# Reshaping a minibinder against a Prevotellaceae FG-GAP repeat protein

The surface that the binder covers is a patchwork of strands and loops, with exposed aromatic side chains, accessible backbone and several positive charges. It belongs to an FG-GAP repeat protein from Prevotellaceae, and the sequence may represent just one domain.

Target sequence: MQYEWGRGGLSFADEDKVNDSTTPQDPHPNTTMTNAFRTYGWLAITALWPTGNIAAQTFAIETVNDSLNYLTLKTDSTTDRWTLAYPVYRLETGDVDGDGRTEALVGVIKSTRFYPQRGRRLFVFKNYKNRVRSMWMGSKLGGILQDFRFVNGVVRSLETTTSGRYVVAEYRWQGFGFEFVRFLVVKVGRKEALKVFNQ

Starting design, a helical minibinder of 86 residues: MFERELVLNYMENLYEYVKLVVESKDEEERKEFMKQAQLSFKYMVKKFPNLRKEFKIFVRELKAEMFPENADELIIELFEYFFSNL

Here is the predicted structure of the unmutated complex.
């Protein structure tokens, strides 16, 4: 991090202690919330419509080892891969930008340019012409990211403050990028935060 | 509110797209990444208009870090786009 500008380095001087407790059990390491939800939901009604079916697409994580994974996109006719040369802790799928197609939200563990302390990040990838392409590779979101879900068109995050208190927040893709929508709980204990996060 | 952290999220995303433009060997991919970098930049400046001077510093630092010795036309055009929109 080399930013010394504006307001004292953007008020990110607080460091979470490097704490491996930020790696809770990922319920979906390779058992992604696959495109099956997308294909069952809206496409199950295609028999009522004269339009051609939207081509099935499936995002999945293929794990080679602890620090080498692929985000795989399979369509009817193609397979494409994006290399994730770092651990993956979560895959969620859903229509992030509202275009009716499913994106992949991938939880990764790495250092990033403006947050060099290794930690959890959220990346988003899309199907572009049957290829995996990045849509967003910038996020720890607001606080110190612990986990996320994609629910009801928003990213719900579990985050901590630098003092270790928990926050559950929601973010929505707006035009380009995630915008903060609301806190669900602020500066609470882990148990209360997890209860809200998992609702 | 997380506004300052969210600014850094946009800066990180832009950094990654510029890196993809510089490092990719496939010309169609590079053009796609360039369009995404331009879009990311446009939205970042639009959402945080009070940080224009800070973004100018950021772009200068980004150029110093990532501008290759033999920058091609896409990389030159990308950074010209950034500076012309600040």
């Amino acid at each position: 991090m080399q930013y010394e500008w504006g307001r004292g380095g953007l008020s990110f001087a607080d460091e979470d202690k490097v704490n491996d407790s930020t790696t809770p059990q990922d319920p979906h390491p390779n058992t992604t919330m696959t495109n099956a939800f997308r294909t069952y939901g809206w496409l199950a009604i295609t028999a009522l419509w004269p339009t051609g079916n939207i081509a099935a697409q499936t995002f999945a994580i293929e794990t080679v080892n602890d620090s080498l994974n692929y985000l795989t996109l399979k369509t009817d006719s193609t397979t494409d891969r994006w290399t994730l040369a770092y651990p993956v802790y979560r895959l969620e799928t859903g229509d992030v930008d509202g275009d009716g197609r499913t994106e992949a939200l991938v939880g990764v563990i790495k250092s990033t340019r403006f947050y060099p302390q290794r930690g959890r990040r959220l990346f988003v990838f899309k199907n572009y012409k049957n290829r995996v392409r990045s849509m967003w590779m910038g996020s720890k979101l607001g606080g110190i990211l612990q986990d996320f879900r994609f629910v009801n068109g928003v990213v719900r995050s579990l985050e901590t403050t630098t003092s270790g208190r928990y926050v559950v927040a929601e973010y929505r893709w707006q035009g380009f990028g995630f915008e903060f929508v609301r806190f669900l709980v602020v500066k609470v204990g882990r148990k209360e935060a997890l209860k809200v996060f998992n609702q | 509110m997380f506004e300052r952290e969210l600014v850094l999220n946009y800066m990180e995303n832009l950094y990654e797209y510029v890196k993809l433009v510089v490092e990719s060997k496939d010309e169609e991919e590079r053009k796609e990444f360039m369009k995404q970098a331009q879009l990311s930049f446009k939205y970042m400046v639009k959402k945080f208009p009070n940080l224009r001077k800070e973004f100018k510093i950021f772009v200068r630092e980004l150029k110093a870090e990532m501008f290759p010795e033999n920058a091609d036309e896409l990389i030159i055009e990308l950074f010209e786009y950034f500076f012309s929109n600040l």

Every structure and binding outcome here is computed; none is measured. Each variant mutates the reference, meaning the best binder so far, and is compared with it. Mutated residues always belong to the binder.

## Variant 1

Leucine goes in place of Glu12, glutamine in place of Glu16 and methionine in place of Leu39. Glu12 hydrogen-bonds to the backbone of target Arg113 and Phe114, while Glu16 touches target Met137 and Leu39 touches target Phe176.

The variant ranks far lower, and the model cannot place it reliably. Leucine cannot make the Glu12 side-chain hydrogen bonds, a plausible cause, though the mutations are not separated.

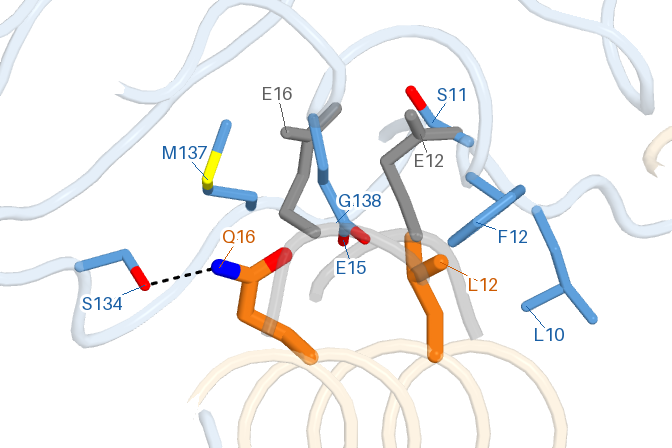
Leucine at 12 and glutamine at 16 near target Ser134, Met137 and Gly138, with old side chains gray, new ones orange and target residues blue. In every panel, a dashed line is a polar contact in that particular model; the discussion ignores those that don't recur across predictions.

## Variant 2

This variant has glutamine in place of Met11, methionine in place of Leu39 and tyrosine in place of Glu54. Met11 lies against target Tyr3, Trp5 and Phe114, Leu39 against Phe176, and Glu54 against Trp5.

Predicted binding is essentially unchanged, so the reference stays. Gln11 keeps only target Phe114, Met39 still meets Phe176, and Tyr54 finds no lasting partner. Methionine at 39 therefore seems unlikely to explain variant 1 alone.

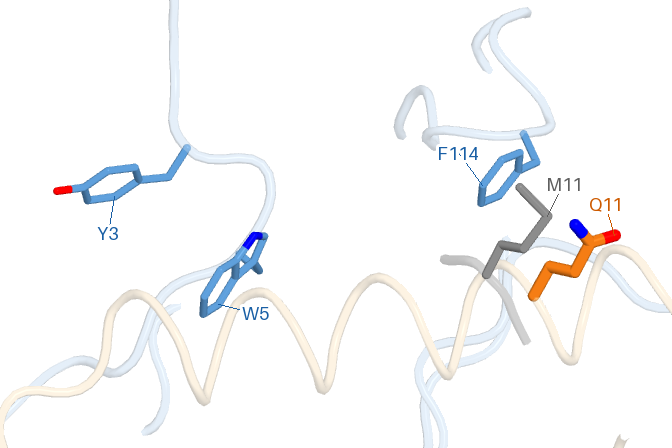
Glutamine at 11 with target Tyr3, Trp5 and Phe114.

## Variant 3

Phenylalanine stands in place of Glu65, which forms a salt bridge with target Arg113 from the third helix.

By the model, this binder is less likely to bind. The pose moves and Phe65 has no stable contact, suggesting that a useful charge pair is traded for an idle ring.

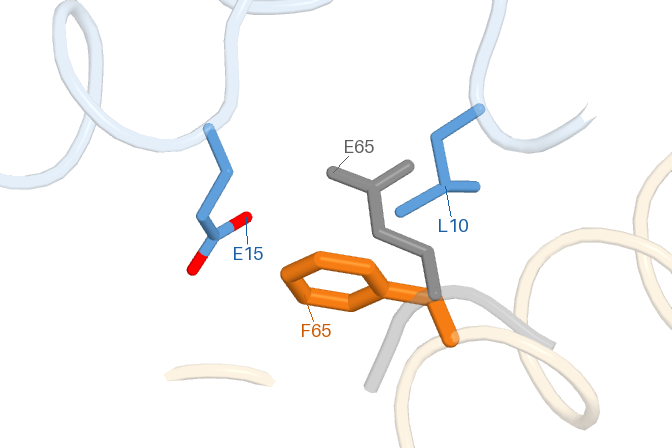
Phenylalanine at 65 with target Leu10 and Glu15, the old binder overlaid on the new pose.

## Variant 4

The mutations are glutamine in place of Leu20, alanine in place of Leu39 and asparagine in place of Tyr43. Leu20 rests on target Trp82, Leu39 on Phe176, and Tyr43 on Gly175 and Phe176.

Together they are predicted to diminish binding sharply. Gln20 still reaches target Trp82, but Ala39 only grazes Phe176 and Asn43 loses Gly175. Thinner nonpolar cover over this loop may be responsible, although no single mutation can be blamed.

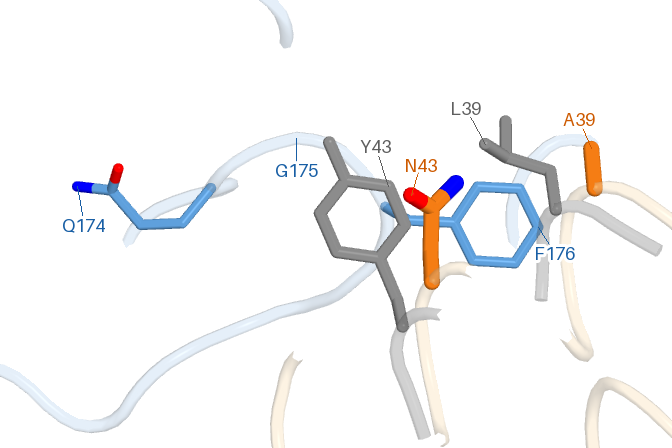
Asparagine at 43 and alanine at 39 beside target Gln174, Gly175 and Phe176.

## Variant 5

Arginine is put in place of Asn9. This first-helix residue sits against target Trp136, Gly138 and Ser139 and hydrogen-bonds to the backbone of Lys140 and Leu141.

The ranking falls steeply. Arg9 bonds to the backbone of target Phe178 instead, and binder Phe2 and Glu5 leave target Gly142. The long side chain probably cannot fit where the short amide does.

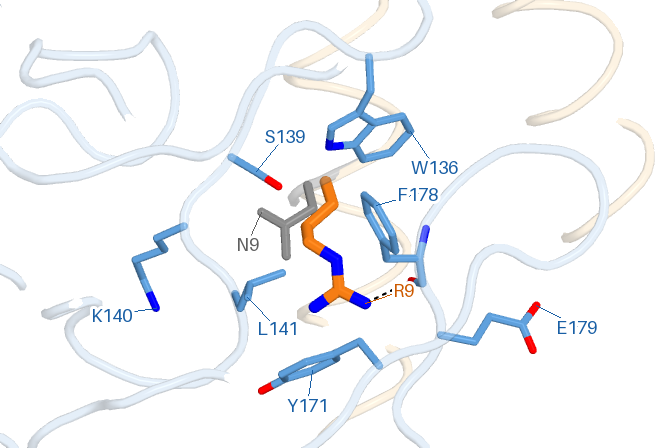
Arginine at 9 among target Trp136, Lys140, Leu141 and Phe178.

## Variant 6

Leucine takes the place of Asn9, the partner of the target's Lys140 and Leu141 backbone.

The model finds binding much less likely. Leu9 touches target Trp136 and Leu141 but forms no hydrogen bond. Since leucine is close to asparagine in size, polarity appears to matter here as well as fit.

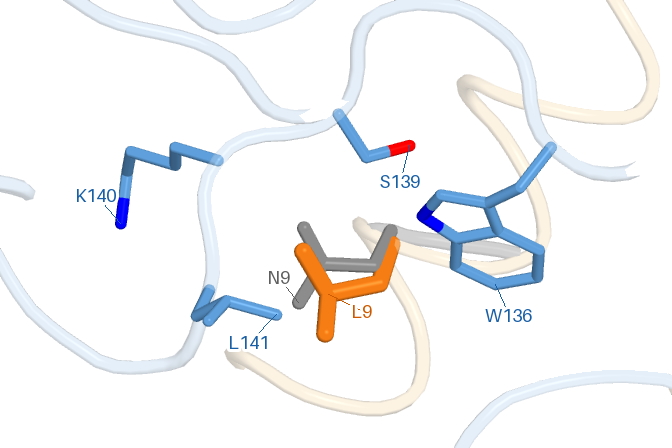
Leucine at 9 near target Trp136, Lys140 and Leu141, the old binder overlaid on the new pose.

## Variant 7

Methionine goes in place of Leu6, a first-helix residue that contacts target Leu141.

This mutation is predicted to boost binding, and the variant becomes the reference. Met6 reaches target Tyr171 and Phe178. As the pose adjusts, binder Tyr10 moves its backbone bonding from target Phe176 to Gly177 and Phe178, and binder Tyr43 gains a bond to the target's Gln174 backbone. A flexible, unbranched chain likely suits this aromatic patch.

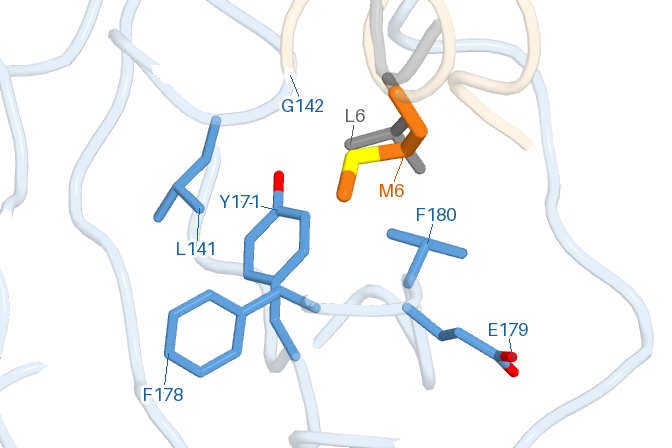
Methionine at 6 with target Leu141, Tyr171 and Phe178.

## Variant 8

Aspartate appears in place of Tyr43, which lies along target Gln174, Gly175 and Phe176 and bonds to the Gln174 backbone.

It ranks lower than the reference. Asp43 bonds to the backbone of target Phe176 but covers less of the loop, and binder Tyr10 loses its bond to target Phe178. A small charged group seems a poor substitute for the broad ring.

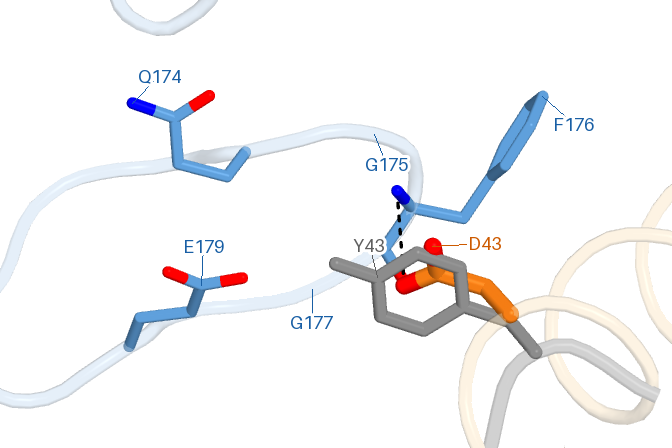
Aspartate at 43 beside target Gln174, Gly175 and Phe176.

## Variant 9

Tryptophan is tried in place of Asn9, which in this reference touches target Trp136 and Gly138 and bonds to the Leu141 backbone.

A large drop in binding is predicted. Trp9 keeps that bond and reaches target Tyr171, but binder Met6 loses both of its aromatic partners. The bulky ring presumably crowds the site, so hydrogen bonding alone is insufficient.

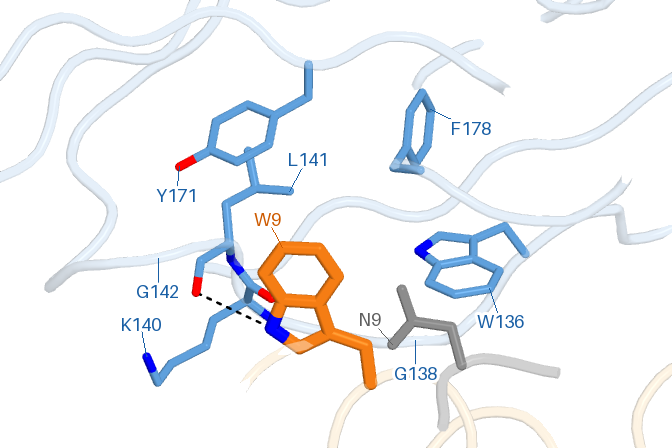
Tryptophan at 9 among target Trp136, Leu141, Tyr171 and Phe178.

## Variant 10

Here leucine is in place of Tyr15, which leans on target Arg113.

The ranking holds about level, and the reference is retained. Leu15 meets the same arginine, so this contact apparently does not need an aromatic ring.

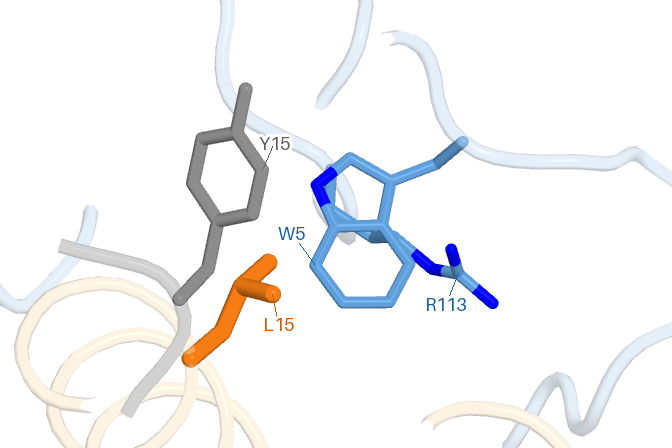
Leucine at 15 with target Trp5 and Arg113.

## Variant 11

Tryptophan sits in place of Glu16, a neighbor of target Met137.

Binding is about as likely as before, by the model, and the mutation is not kept. Trp16 adds target Lys110 to that contact, while binder Phe2 loses target Tyr171. The position seems to tolerate bulk without rewarding it.

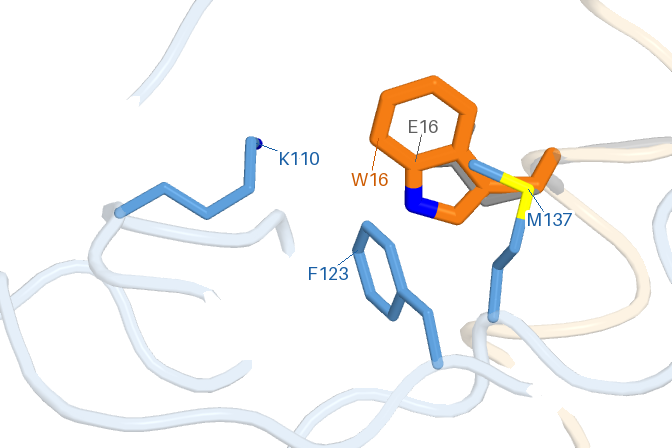
Tryptophan at 16 near target Lys110 and Met137, the old binder overlaid on the new pose.

## Variant 12

Serine is in place of Glu54, which touches target Trp5.

With no appreciable change in rank, the reference stands. Ser54 bonds to the backbone of target Glu4 instead. Taken with variant 2, this suggests that position 54 is permissive.

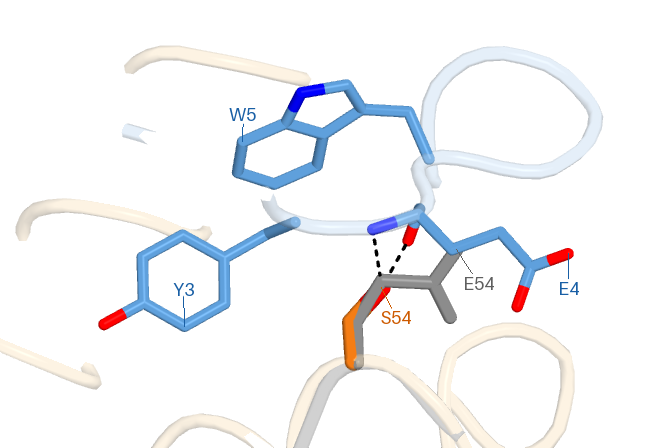
Serine at 54 near target Tyr3, Glu4 and Trp5, the old binder overlaid on the new pose.

## Variant 13

The variant combines tyrosine in place of Phe33, glutamate in place of Lys35 and aspartate in place of Tyr43. Phe33 contacts target Trp82, Lys35 has no regular partner, and Tyr43 lines target Gln174 to Phe176.

The combination is predicted to diminish binding. Tyr33 switches to target Arg133, Glu35 stays unengaged, and Asp43 again meets only Phe176. The aspartate could account for the result, since it lowers the ranking alone in variant 8.

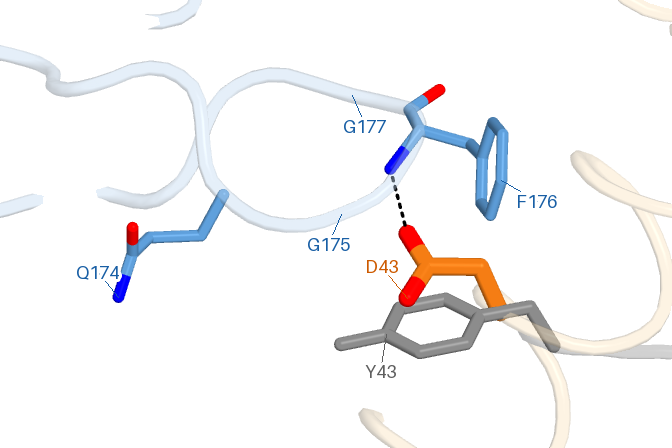
Aspartate at 43 with target Gln174 to Gly177, the old binder overlaid on the new pose.

## Variant 14

Aspartate goes in place of Ser40, which just brushes target Phe176.

This variant ranks lower. Asp40 makes fuller contact with that ring, but binder Met6 loses target Phe178 and binder Tyr10 loses its bond to target Gly177. A charge pressed against a nonpolar face is probably unfavorable.

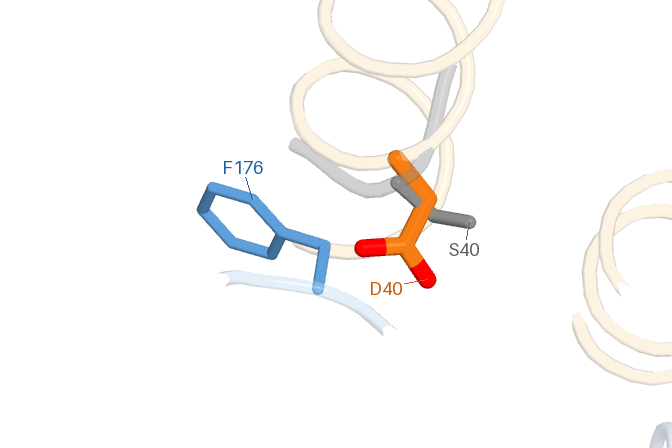
Aspartate at 40 beside target Phe176.

## Variant 15

Histidine is in place of Tyr17, tyrosine in place of Phe33 and threonine in place of Ser40. Tyr17 bonds to the side chain and backbone of target Ser134, Phe33 meets Trp82, and Ser40 skims Phe176.

The model sees little difference, so the reference remains. His17 keeps the side-chain bond, Tyr33 spans target Trp82 and Arg133, and Thr40 hardly reaches Phe176. The added contact may be offset by bonds lost at binder Tyr10 and Tyr43.

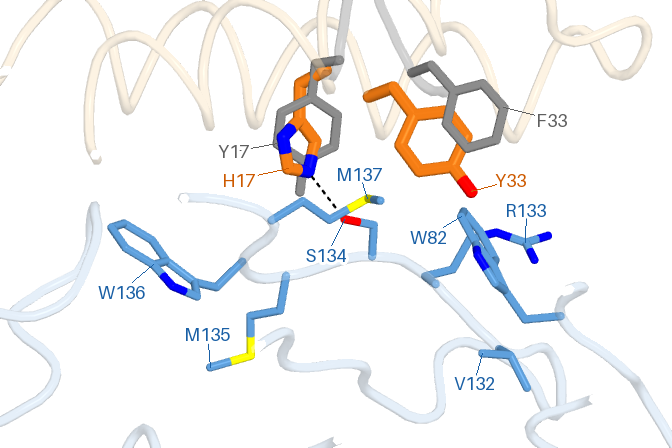
Histidine at 17 and tyrosine at 33 near target Trp82, Arg133 and Ser134.

## Variant 16

Histidine in place of Tyr17 and tyrosine in place of Phe33 are joined by phenylalanine in place of Gln36. Tyr17 bonds to target Ser134, Phe33 touches Trp82, and Gln36 only grazes Phe176.

The variant is more likely to bind, by the model, and becomes the reference. His17 bonds to both the side chain and backbone of target Ser134, Tyr33 spans Trp82 and Arg133, and Phe36 bridges Met135 and Phe176. Phe36 plausibly fills a nonpolar gap, but it is not tested alone, and variant 15 also differs at position 40.

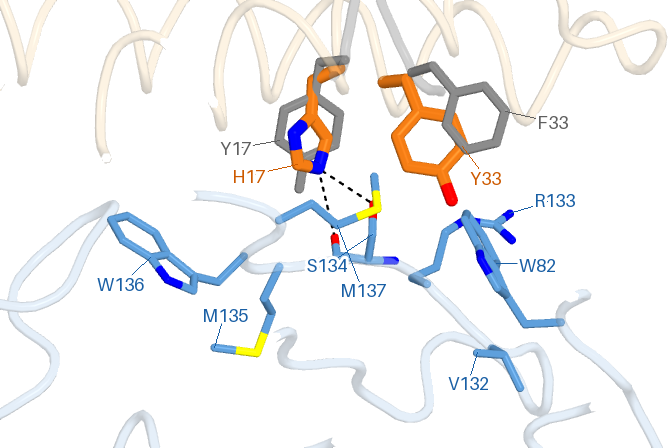
Histidine at 17 and tyrosine at 33 with target Trp82, Arg133, Ser134 and Met135.

## Variant 17

Aspartate is placed at Tyr43, which now covers target Gly175 and Phe176 and hydrogen-bonds to Glu179 and the Gln174 backbone.

The result ranks lower. Asp43 holds only target Phe176, and binder Tyr10 again loses its bond to target Phe178. As in variant 8, the tyrosine's reach appears to matter.

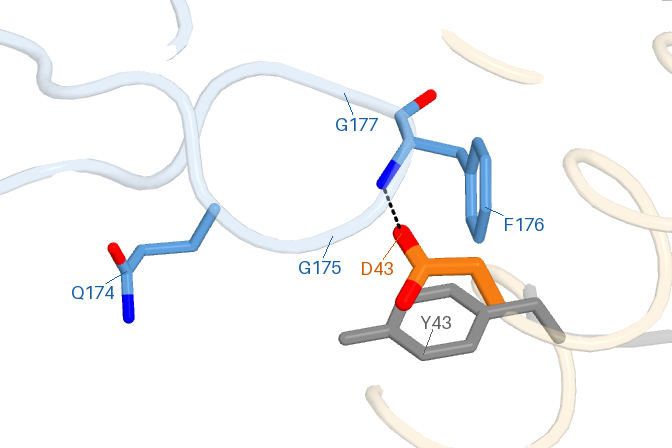
Aspartate at 43 beside target Gln174 to Gly177, the old binder overlaid on the new pose.

## What the target wants from a binder

Variant 16 is the best overall, carrying Met6, His17, Tyr33 and Phe36. It ranks far higher than the start, and its interface is modelled with confidence.

Final design: MFEREMVLNYMENLYEHVKLVVESKDEEERKEYMKFAQLSFKYMVKKFPNLRKEFKIFVRELKAEMFPENADELIIELFEYFFSNL

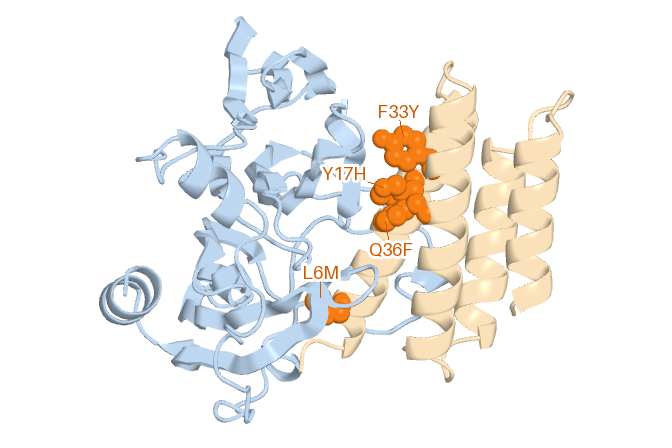
The final complex, with the target pale blue, the binder pale orange and side chains that differ from the start as orange spheres.

On the binder's first helix, the predictions favor a flexible nonpolar side chain at 6, against target Leu141, Tyr171 and Phe178. They also favor small, polar Asn9, bonded to the target's Lys140 and Leu141 backbone. Binder Tyr10, Glu12 and Asn13 anchor further stretches of target backbone, although none is mutated alone.

On the second helix, they favor tyrosine at 43 and uncharged side chains around target Phe176. Phe36 is favored in combination with His17 and Tyr33. On the third, they favor keeping Glu65 opposite target Arg113. Binder positions 15, 16 and 54 accept the single substitutions tried without predicted gain.

The predictions argue against long, bulky or nonpolar replacements for Asn9, aspartate at 40 or 43, and phenylalanine at 65, even when the new side chain makes contacts of its own.